# Antibody variants against a DUF1844 domain-containing protein

Target, a DUF1844 domain-containing protein from Acidobacteriota: MSEHDHHLPPATFEFLVLSLRVQAEIHLGLYPAPDGATADINVARHTIDLLAVLQAKTKGNLSIEEQRLLDNTLTELRFRFVQASQASRPPQPAEHKPEEQTEPPAQAEPPASNG

Starting antibody Fv, with heavy (HC) and light (LC) chains each numbered sequentially: VH: EVQLVESGGGLVQPGGSLRLSCAASGFTFSKYWMNWVRQAPGKGLEWVGEIKSKAYSYTTHYAESVKGRFTISRDDSKNSLYLQMNSLKTEDTAVYYCARATYEIDIFFGLSLVLDPWGQGTTVTVSS VL: DIVMTQTPLSLSVTPGQPASISCKSSQSVVDELFVQLLNWVLQKPGQSPQRLIYEASKRSSGVPDRFSGSGSGTDFTLKISRVEAEDVGVYYCMQSLGLITFGQGTKLEIK

Structure prediction before any mutation:
């Protein structure tokens, strides 16, 4: 009758990559969150670096789908890292509204980079 | 304190137009996604649509019942959310709430979108 | 759209007695990270809606522990262990996996 939904995610390479992606995204400040949530660009970089280590150490040992997920994750996170680093600096003179992106209308975190 | 205040409701004839505003304070408005939710008299809550932040190119989504007639916009410099309602029908009669979307985040990857806070609502009556 | 169906639509409860509300979704509201994207929202009489439960079972800040949520996939339940007068209102389930949709609402009254 009480709460009891202790669903553990599968212990898969895909889940490992997704969990690290989410940690990096949180520290990049990509999710609006209540007071008390923290973004930390240095932790985000560290987490991206951990994914890069994972990429190097697993070379030649991933399925096509696993490799694609990892490569896409790193590419997107590096994009978002550059954006977040620029937002931490004094802004340049105002620029135009970002151009329309190919972002799907998905609920999850679609990539917002590239014009 | 985090606060949302709707305004611009009123009486309008079918086929008319009306623009609602939602003034935000107490948080960094530009970082949050915003929603409109309505409630017809004596009925339940109906999601109307959303607008995302600048980081997501201000992308909007709408409920099928309002698509093509309603437009959501925002002005981050004024901390304001807007709902432009055109071609109004009697079925659009409702209290209209704005609500802030935010994520509950936990230690591993618990990302859950919630609506908090909600404004007090503004009443729109579409009647001949 | 994901259709949310609540039962019952109205519930009359003697103070101090339990209450139970069911919510069924037309498809799973579990995301790729296995998060249950199911919320419960309460609208007290004359008030705006307010958050109550998120992730199917987690109480929002300030929500008394007599409220509990459970369920997974497509079947969810909100329970109030001992109903109090302040619990009167309309309870909605809400999913956020896709475009947000609400259940029809369950009106809780004291008898």
């Amino acid at each position: 009758m009480s709460e009891h939904d202790h669903h553990l995610p599968p212990a898969t390479f895909e889940f490992l990559v997704l969990s690290l992606r989410v940690q990096a995204e949180i520290h990049l400040g990509l999710y609006p969150a209540p007071d008390g949530a923290t973004a930390d660009i240095n932790v985000a970089r560290h987490t991206i670096d951990l994914l890069a280590v994972l990429q190097a150490k697993t070379k030649g040992n991933l399925s096509i789908e696993e490799q694609r997920l990892l490569d896409n994750t790193l590419t997107e996170l590096r994009f978002r890292f550059v954006q977040a680093s620029q937002a931490s600096r004094p802004p340049q003179p105002a620029e135009h509204k970002p151009e329309e992106q190919t972002e799907p209308p998905a609920q999850a975190e679609p990539p917002a980079s590239n014009g | 304190e985090v606060q949302l205040v709707e305004s611009g409701g009123g009486l309008v004839q079918p086929g008319g137009s009306l623009r609602l505003s939602c003034a935000a304070s107490g948080f960094t408005f530009s970082k949050y996604w915003m929603n409109w939710v309505r409630q017809a008299p004596g009925k339940g809550l109906e999601w109307v649509g959303e607008i995302k932040s600048k980081a997501y190119s201000y992308t909007t989504h709408y409920a099928e019942s309002v698509k093509g007639r309603f437009t959501i916009s925002r002005d981050d410099s004024k901390n304001s959310l807007y709902l432009q309602m055109n071609s109004l029908k009697t079925e659009d009669t409702a209290v209209y709430y704005c609500a802030r979307a935010t994520y509950e985040i936990d230690i591993f990857f618990g990302l859950s979108l919630v609506l908090d806070p909600w404004g007090q609502g503004t009443t729109v009556t579409v009647s001949s | 759209d994901i259709v949310m169906t609540q039962t019952p639509l109205s519930l009359s409860v003697t103070p101090g007695q339990p209450a139970s509300i069911s919510c069924k979704s037309s498809q799973s509201v579990v995301d790729e990270l296995f998060v249950q994207l199911l919320n419960w929202v309460l609208q007290k009489p004359g008030q705006s809606p307010q958050r109550l439960i998120y992730e199917a079972s987690k109480r929002s800040s300030g929500v008394p522990d007599r409220f509990s949520g459970s369920g997974s996939g497509t079947d969810f339940t909100l329970k109030i262990s001992r109903v109090e007068a302040e619990d009167v209102g309309v309870y909605y389930c809400m999913q956020s996996l896709g475009l947000i949709t609400f259940g029809q609402g369950t009106k809780l009254e004291i008898k």

All structures and binding changes described here are computed predictions, not measurements.

## The HC loops and LC CDR3

Step 1. What happens on mutating HC tyrosine 103 to phenylalanine, in CDR3?

Result: Predicted binding is improved, and this variant becomes the current lead. Without its hydroxyl, the ring still rests against target Tyr31 but no longer against Pro32, although the backbone hydrogen bond to that proline persists. The pose shifts, bringing HC Thr102 and Glu104 against target Pro34 and letting the HC Phe108 backbone hydrogen-bond to target Ser19. The benefit may come from this wider resettling.

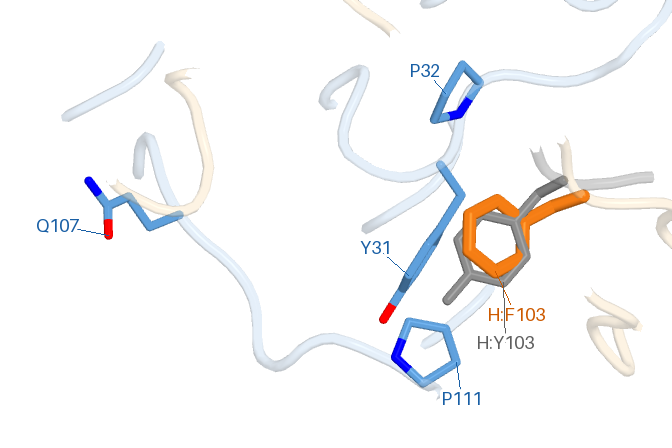
HC tyrosine 103 (gray) to phenylalanine (orange), with target residues including Tyr31 and Pro32 in blue. The close-ups each come from a single predicted structure, whose polar contacts are dashed; the discussion ignores those that don't recur across predictions.

Step 2. How does HC lysine 52 to leucine, in CDR2, fare?

Result: It ranks about the same and is not kept. The lysine forms a salt bridge with target Glu103 in the starting design, but has no stable partner in the current lead. Leucine finds none either, so the charge appears dispensable.

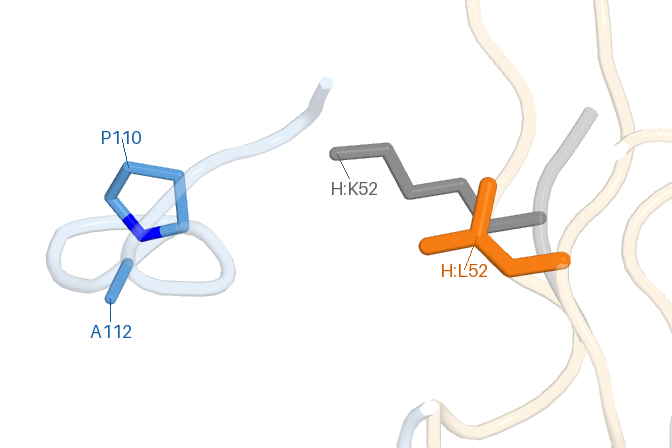
HC lysine 52 to leucine, with target Pro110 and Ala112.

Step 3. What comes of LC glycine 98 to leucine, in CDR3?

Result: Predicted binding is essentially unchanged, so glycine stays. Neither residue makes lasting contact with the target, leaving the added hydrophobic side chain with no evident role.

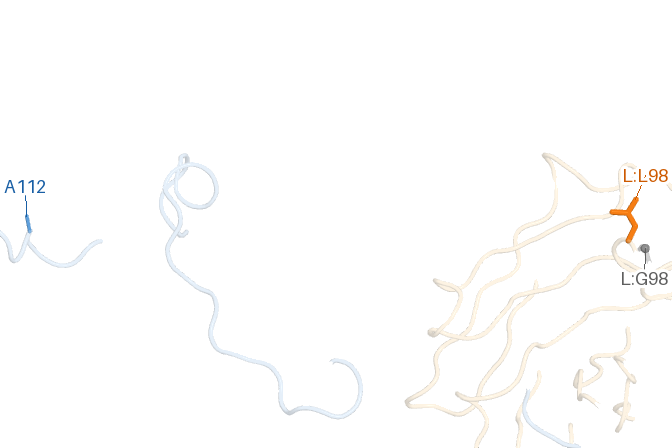
LC glycine 98 to leucine, with target Ala112.

## LC CDR1 and the target helix

Step 4. What is the effect of LC leucine 33 to valine?

Result: The predicted effect is negative, and leucine is retained. Leucine lies across Phe15, Leu18 and Val22 on the target helix, whereas the shorter valine reaches only Leu18. LC Phe34 also loses target Pro9, and the bond from HC Phe108 to target Ser19 disappears, though HC Thr102 gains one to the target Pro32 backbone. This hydrophobic patch probably needs leucine's reach.

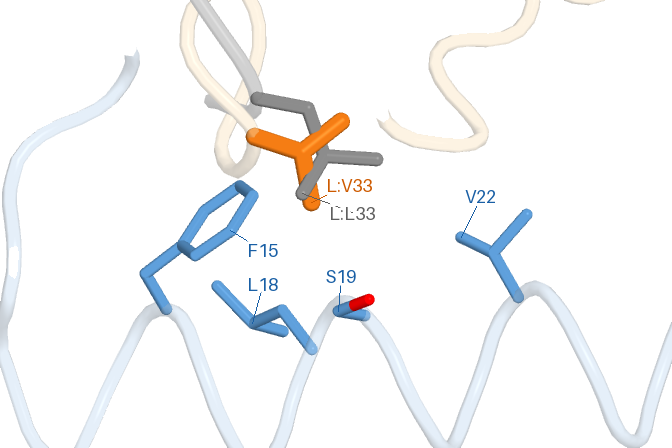
LC leucine 33 to valine, with target Phe15, Leu18, Ser19 and Val22.

## HC CDR3 along the target loop and helix

Step 5. How does the design respond to HC glutamate 104 to tryptophan?

Result: The mutation is expected to hurt and is dropped. Both side chains sit against target Pro34, so the contacts do not explain the decline. A bulky ring in place of a charge brings no new partner here.

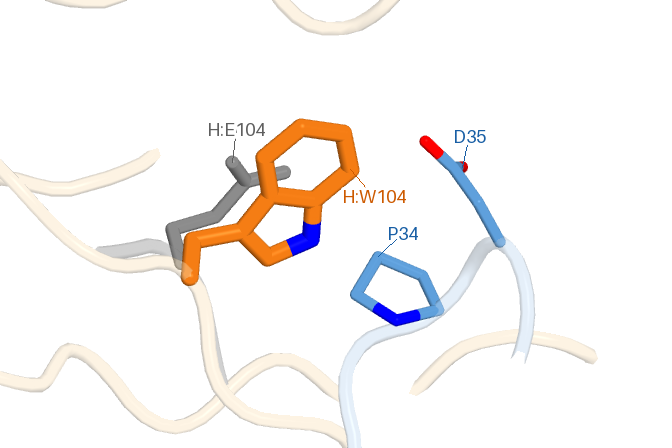
HC glutamate 104 to tryptophan, with target Pro34 and Asp35.

Step 6. What does HC phenylalanine 109 to proline do?

Result: The predicted effect is neutral, and phenylalanine remains. Its ring meets target Val22 and Gln23, while proline touches these plus Ser19 and Ile26. Broader contact may be offset by lost aromatic surface or a more constrained backbone.

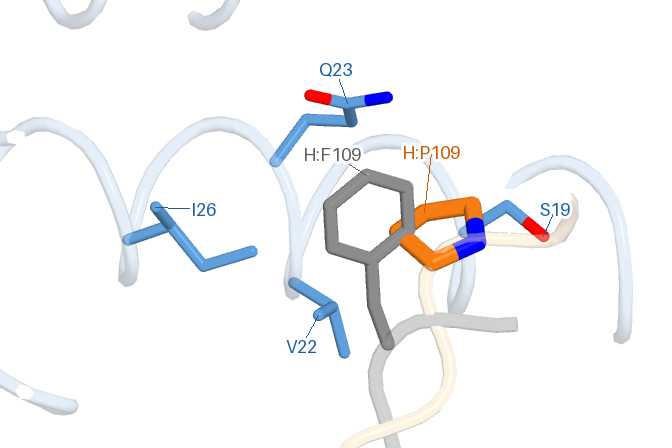
HC phenylalanine 109 to proline, with target Ser19, Val22, Gln23 and Ile26.

## HC CDR2 and LC CDR3

Step 7. What follows from HC tyrosine 56 to asparagine, in CDR2?

Result: This variant ranks better and becomes the current lead, retaining HC Phe103. Tyrosine leans on Leu30 in the target loop, whereas asparagine's small amide hydrogen-bonds to that residue's backbone. HC Trp33 now meets target Pro32, HC Thr102 bonds to the same proline's backbone, and HC Glu104 leaves target Pro34. Removing the large ring may let neighbouring residues settle more favorably.

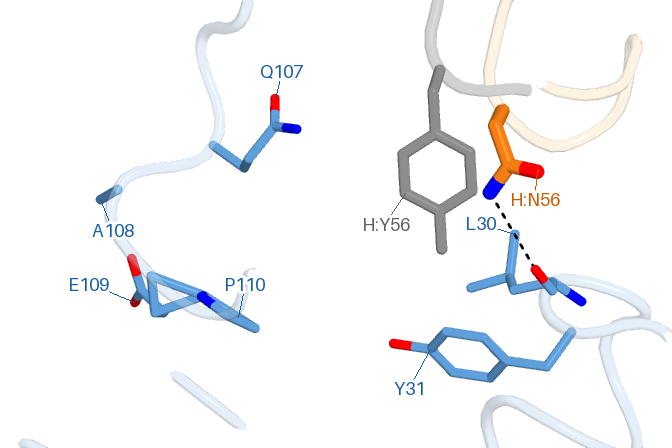
HC tyrosine 56 to asparagine, with target residues including Leu30 and Tyr31.

Step 8. In the same CDR, how does HC tyrosine 58 to aspartate compare?

Result: Predicted binding is about unchanged, and tyrosine stays. Neither residue engages the target consistently. The hydrogen bonds from HC Asn56 to target Leu30 and from HC Thr102 to target Pro32 both vanish, suggesting that neither is essential.

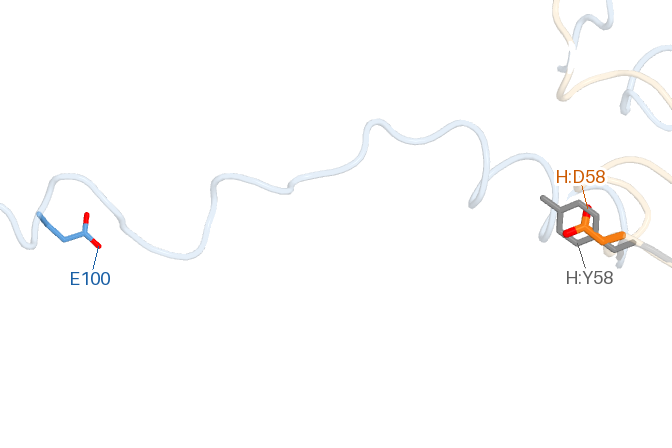
HC tyrosine 58 to aspartate, with target Glu100.

Step 9. What happens with LC leucine 97 to tyrosine, in CDR3?

Result: The variant ranks roughly level with the current lead and is set aside. Leucine has no stable target contact, and the larger tyrosine only grazes target Pro111, probably too lightly to matter. The HC Thr102 bond to target Pro32 is lost again.

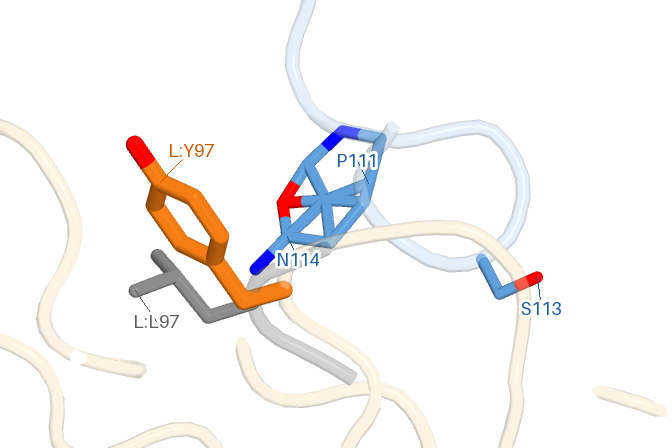
LC leucine 97 to tyrosine, with target Pro111, Ser113 and Asn114.

Step 10. What is the effect of HC asparagine 56 to methionine?

Result: Little change in binding is expected, so asparagine is retained. Methionine trades the hydrogen bond for packing against target Leu30. HC Trp33 bonds to that residue's backbone while leaving target Pro32, and HC Phe109 gains target Val22. Since polar asparagine and nonpolar methionine fare alike, the earlier gain may owe more to removing tyrosine's ring than to a particular bond.

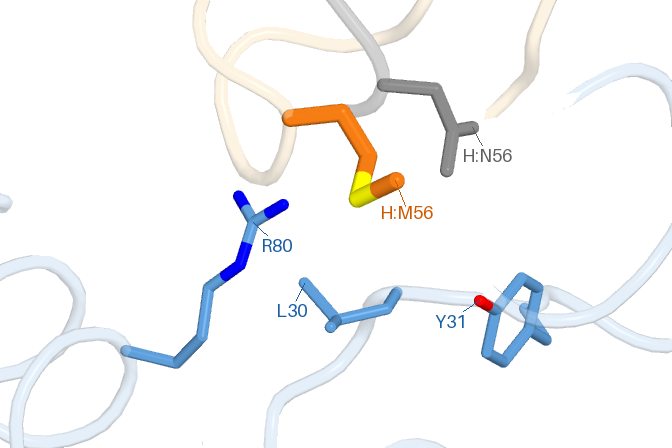
HC asparagine 56 to methionine, with target Leu30, Tyr31 and Arg80.

Step 11. How does LC leucine 97 to glutamine fare?

Result: The predicted effect is neutral, and the current lead stands. The polar amide, like leucine, finds no lasting partner. HC Phe109 picks up target Val22 as the pose shifts, without apparent benefit.

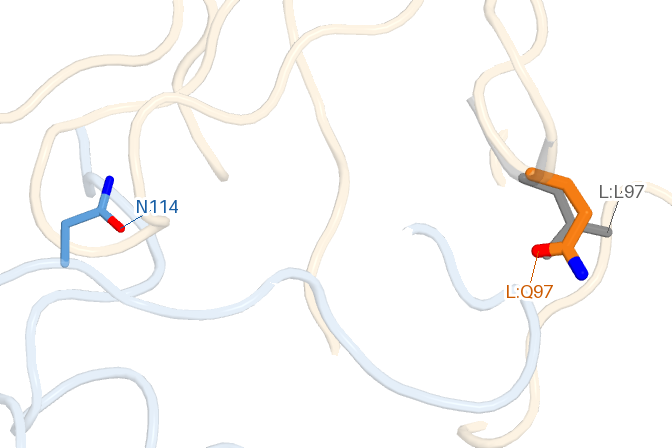
LC leucine 97 to glutamine, with target Asn114.

Step 12. What does LC glycine 98 to threonine do?

Result: It ranks about the same and is not adopted. Threonine offers a hydroxyl, yet engages the target no more than glycine does. The HC Thr102 bond to target Pro32 drops out at no evident cost.

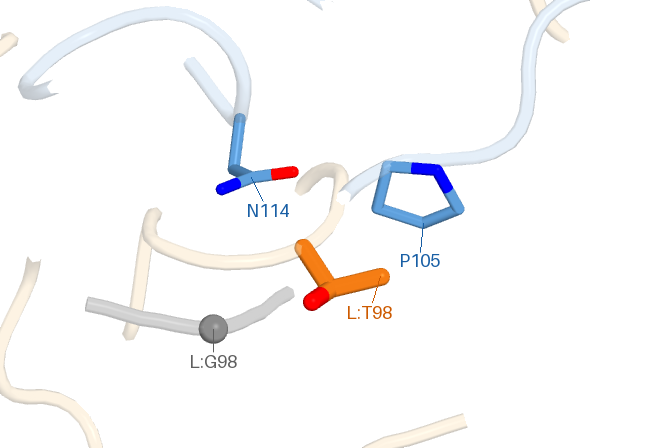
LC glycine 98 to threonine, with target Pro105 and Asn114.

Step 13. What comes of LC leucine 97 to asparagine?

Result: Predicted binding is effectively unchanged, and leucine stays. Neither side chain holds on to the target. Aliphatic, aromatic and amide residues all rank alike here, as expected of a peripheral position.

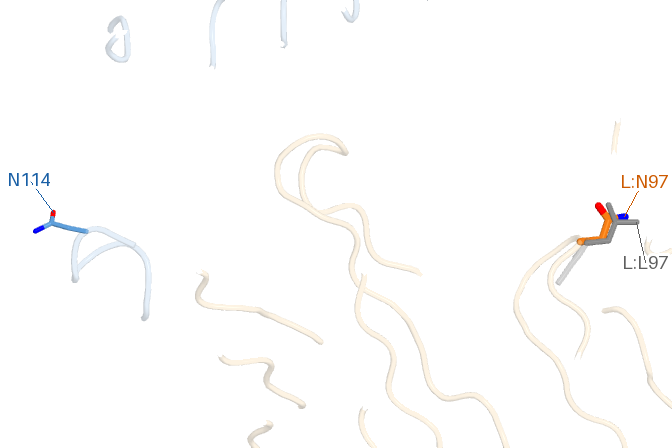
LC leucine 97 to asparagine, with target Asn114.

## The CDR1 loops and LC CDR3

Step 14. How does LC aspartate 31 to valine, in CDR1, compare?

Result: Predicted binding is reduced, so aspartate is kept. Neither residue contacts the target steadily, which points to an indirect effect. The pose shifts and HC Phe108 loses its backbone bond to target Ser19. Aspartate may help shape the loop carrying LC Leu33, though the contacts do not establish this.

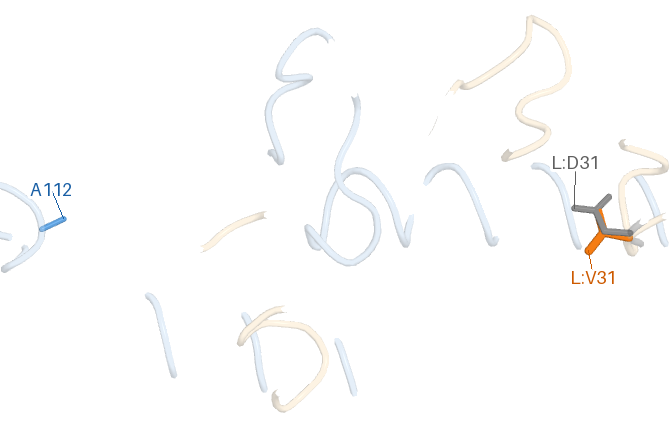
LC aspartate 31 to valine, with target Ala112.

Step 15. What follows from LC serine 96 to lysine, in CDR3?

Result: The mutation is expected neither to help nor to hurt, and is left out. Serine has no stable target partner, and the long, positively charged lysine gains none. The HC Thr102 bond to target Pro32 again disappears without apparent penalty.

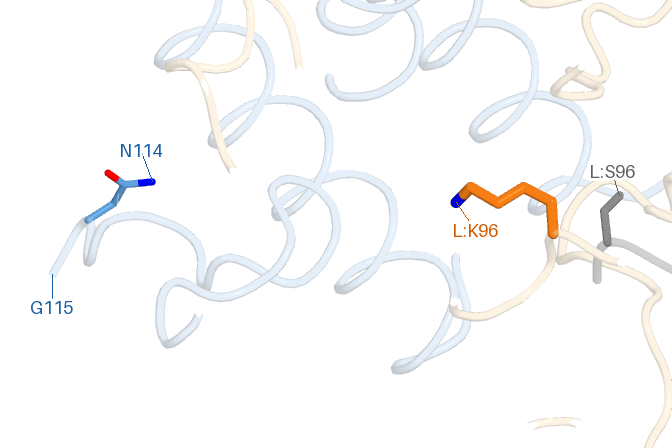
LC serine 96 to lysine, with target Asn114 and Gly115.

Step 16. What happens with HC tryptophan 33 to valine, in CDR1?

Result: The variant ranks far worse, and tryptophan stays. Its broad indole ring lies against target Tyr31 and Pro32, while valine keeps no dependable contact. HC Asn56 and Thr102 also lose their bonds to the target loop's backbone. A new hydrogen bond from HC Asn56 to target Arg80 and contact between HC Phe109 and target Val22 do not compensate. The indole probably anchors this loop.

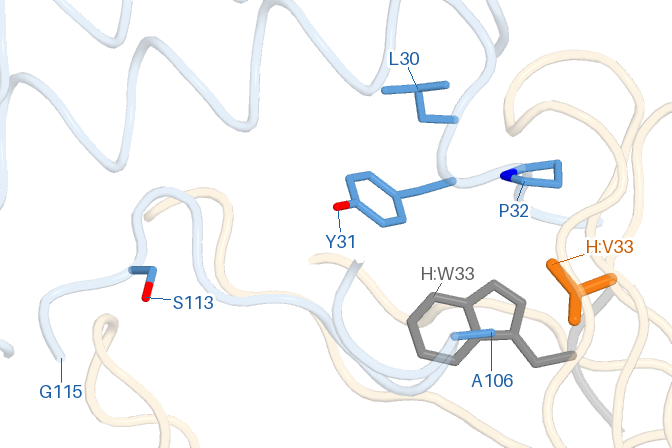
HC tryptophan 33 to valine, with target residues including Leu30, Tyr31 and Pro32.

## The whole interface

The best design carries two mutations, HC tyrosine 103 to phenylalanine and HC tyrosine 56 to asparagine. It ranks far better than the start, and its interface is predicted with moderate confidence.

Its sequence: VH: EVQLVESGGGLVQPGGSLRLSCAASGFTFSKYWMNWVRQAPGKGLEWVGEIKSKANSYTTHYAESVKGRFTISRDDSKNSLYLQMNSLKTEDTAVYYCARATFEIDIFFGLSLVLDPWGQGTTVTVSS VL: DIVMTQTPLSLSVTPGQPASISCKSSQSVVDELFVQLLNWVLQKPGQSPQRLIYEASKRSSGVPDRFSGSGSGTDFTLKISRVEAEDVGVYYCMQSLGLITFGQGTKLEIK

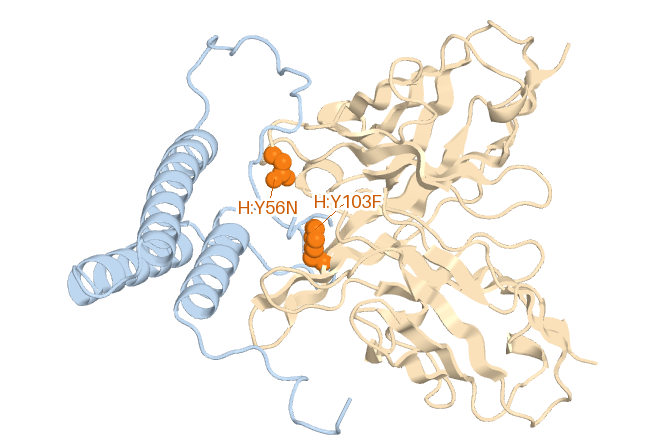
The final complex, with the target pale blue, the binder pale orange, and the mutated side chains HC Asn56 and Phe103 as orange spheres.

At the target loop, the predictions favor aromatic packing against Tyr31 and Pro32, with tryptophan at HC 33 and phenylalanine over tyrosine at HC 103. HC Tyr32, which is not varied, adds contact with target Pro32 and a bond to the Ala33 backbone. Beside target Leu30, HC 56 does well with a nonaromatic side chain, either asparagine or methionine.

On the target helix, they favor a hydrophobic side chain with leucine's reach at LC 33. HC Ile105, Phe108 and Leu111 extend this nonpolar surface, and LC Phe34 meets target Pro10, although these positions are untested. The HC Phe108 backbone bond to target Ser19 may be worth preserving, since it appears with one gain and vanishes with two declines.

The predictions disfavor shrinking HC Trp33 or LC Leu33 to valine, placing tryptophan at HC 104, and replacing LC Asp31 with valine. They show little preference among the residues tried at HC 52, 58 and 109 or LC 96 to 98. Above all, they favor keeping aromatic rings against the target loop and hydrophobic cover over its helix.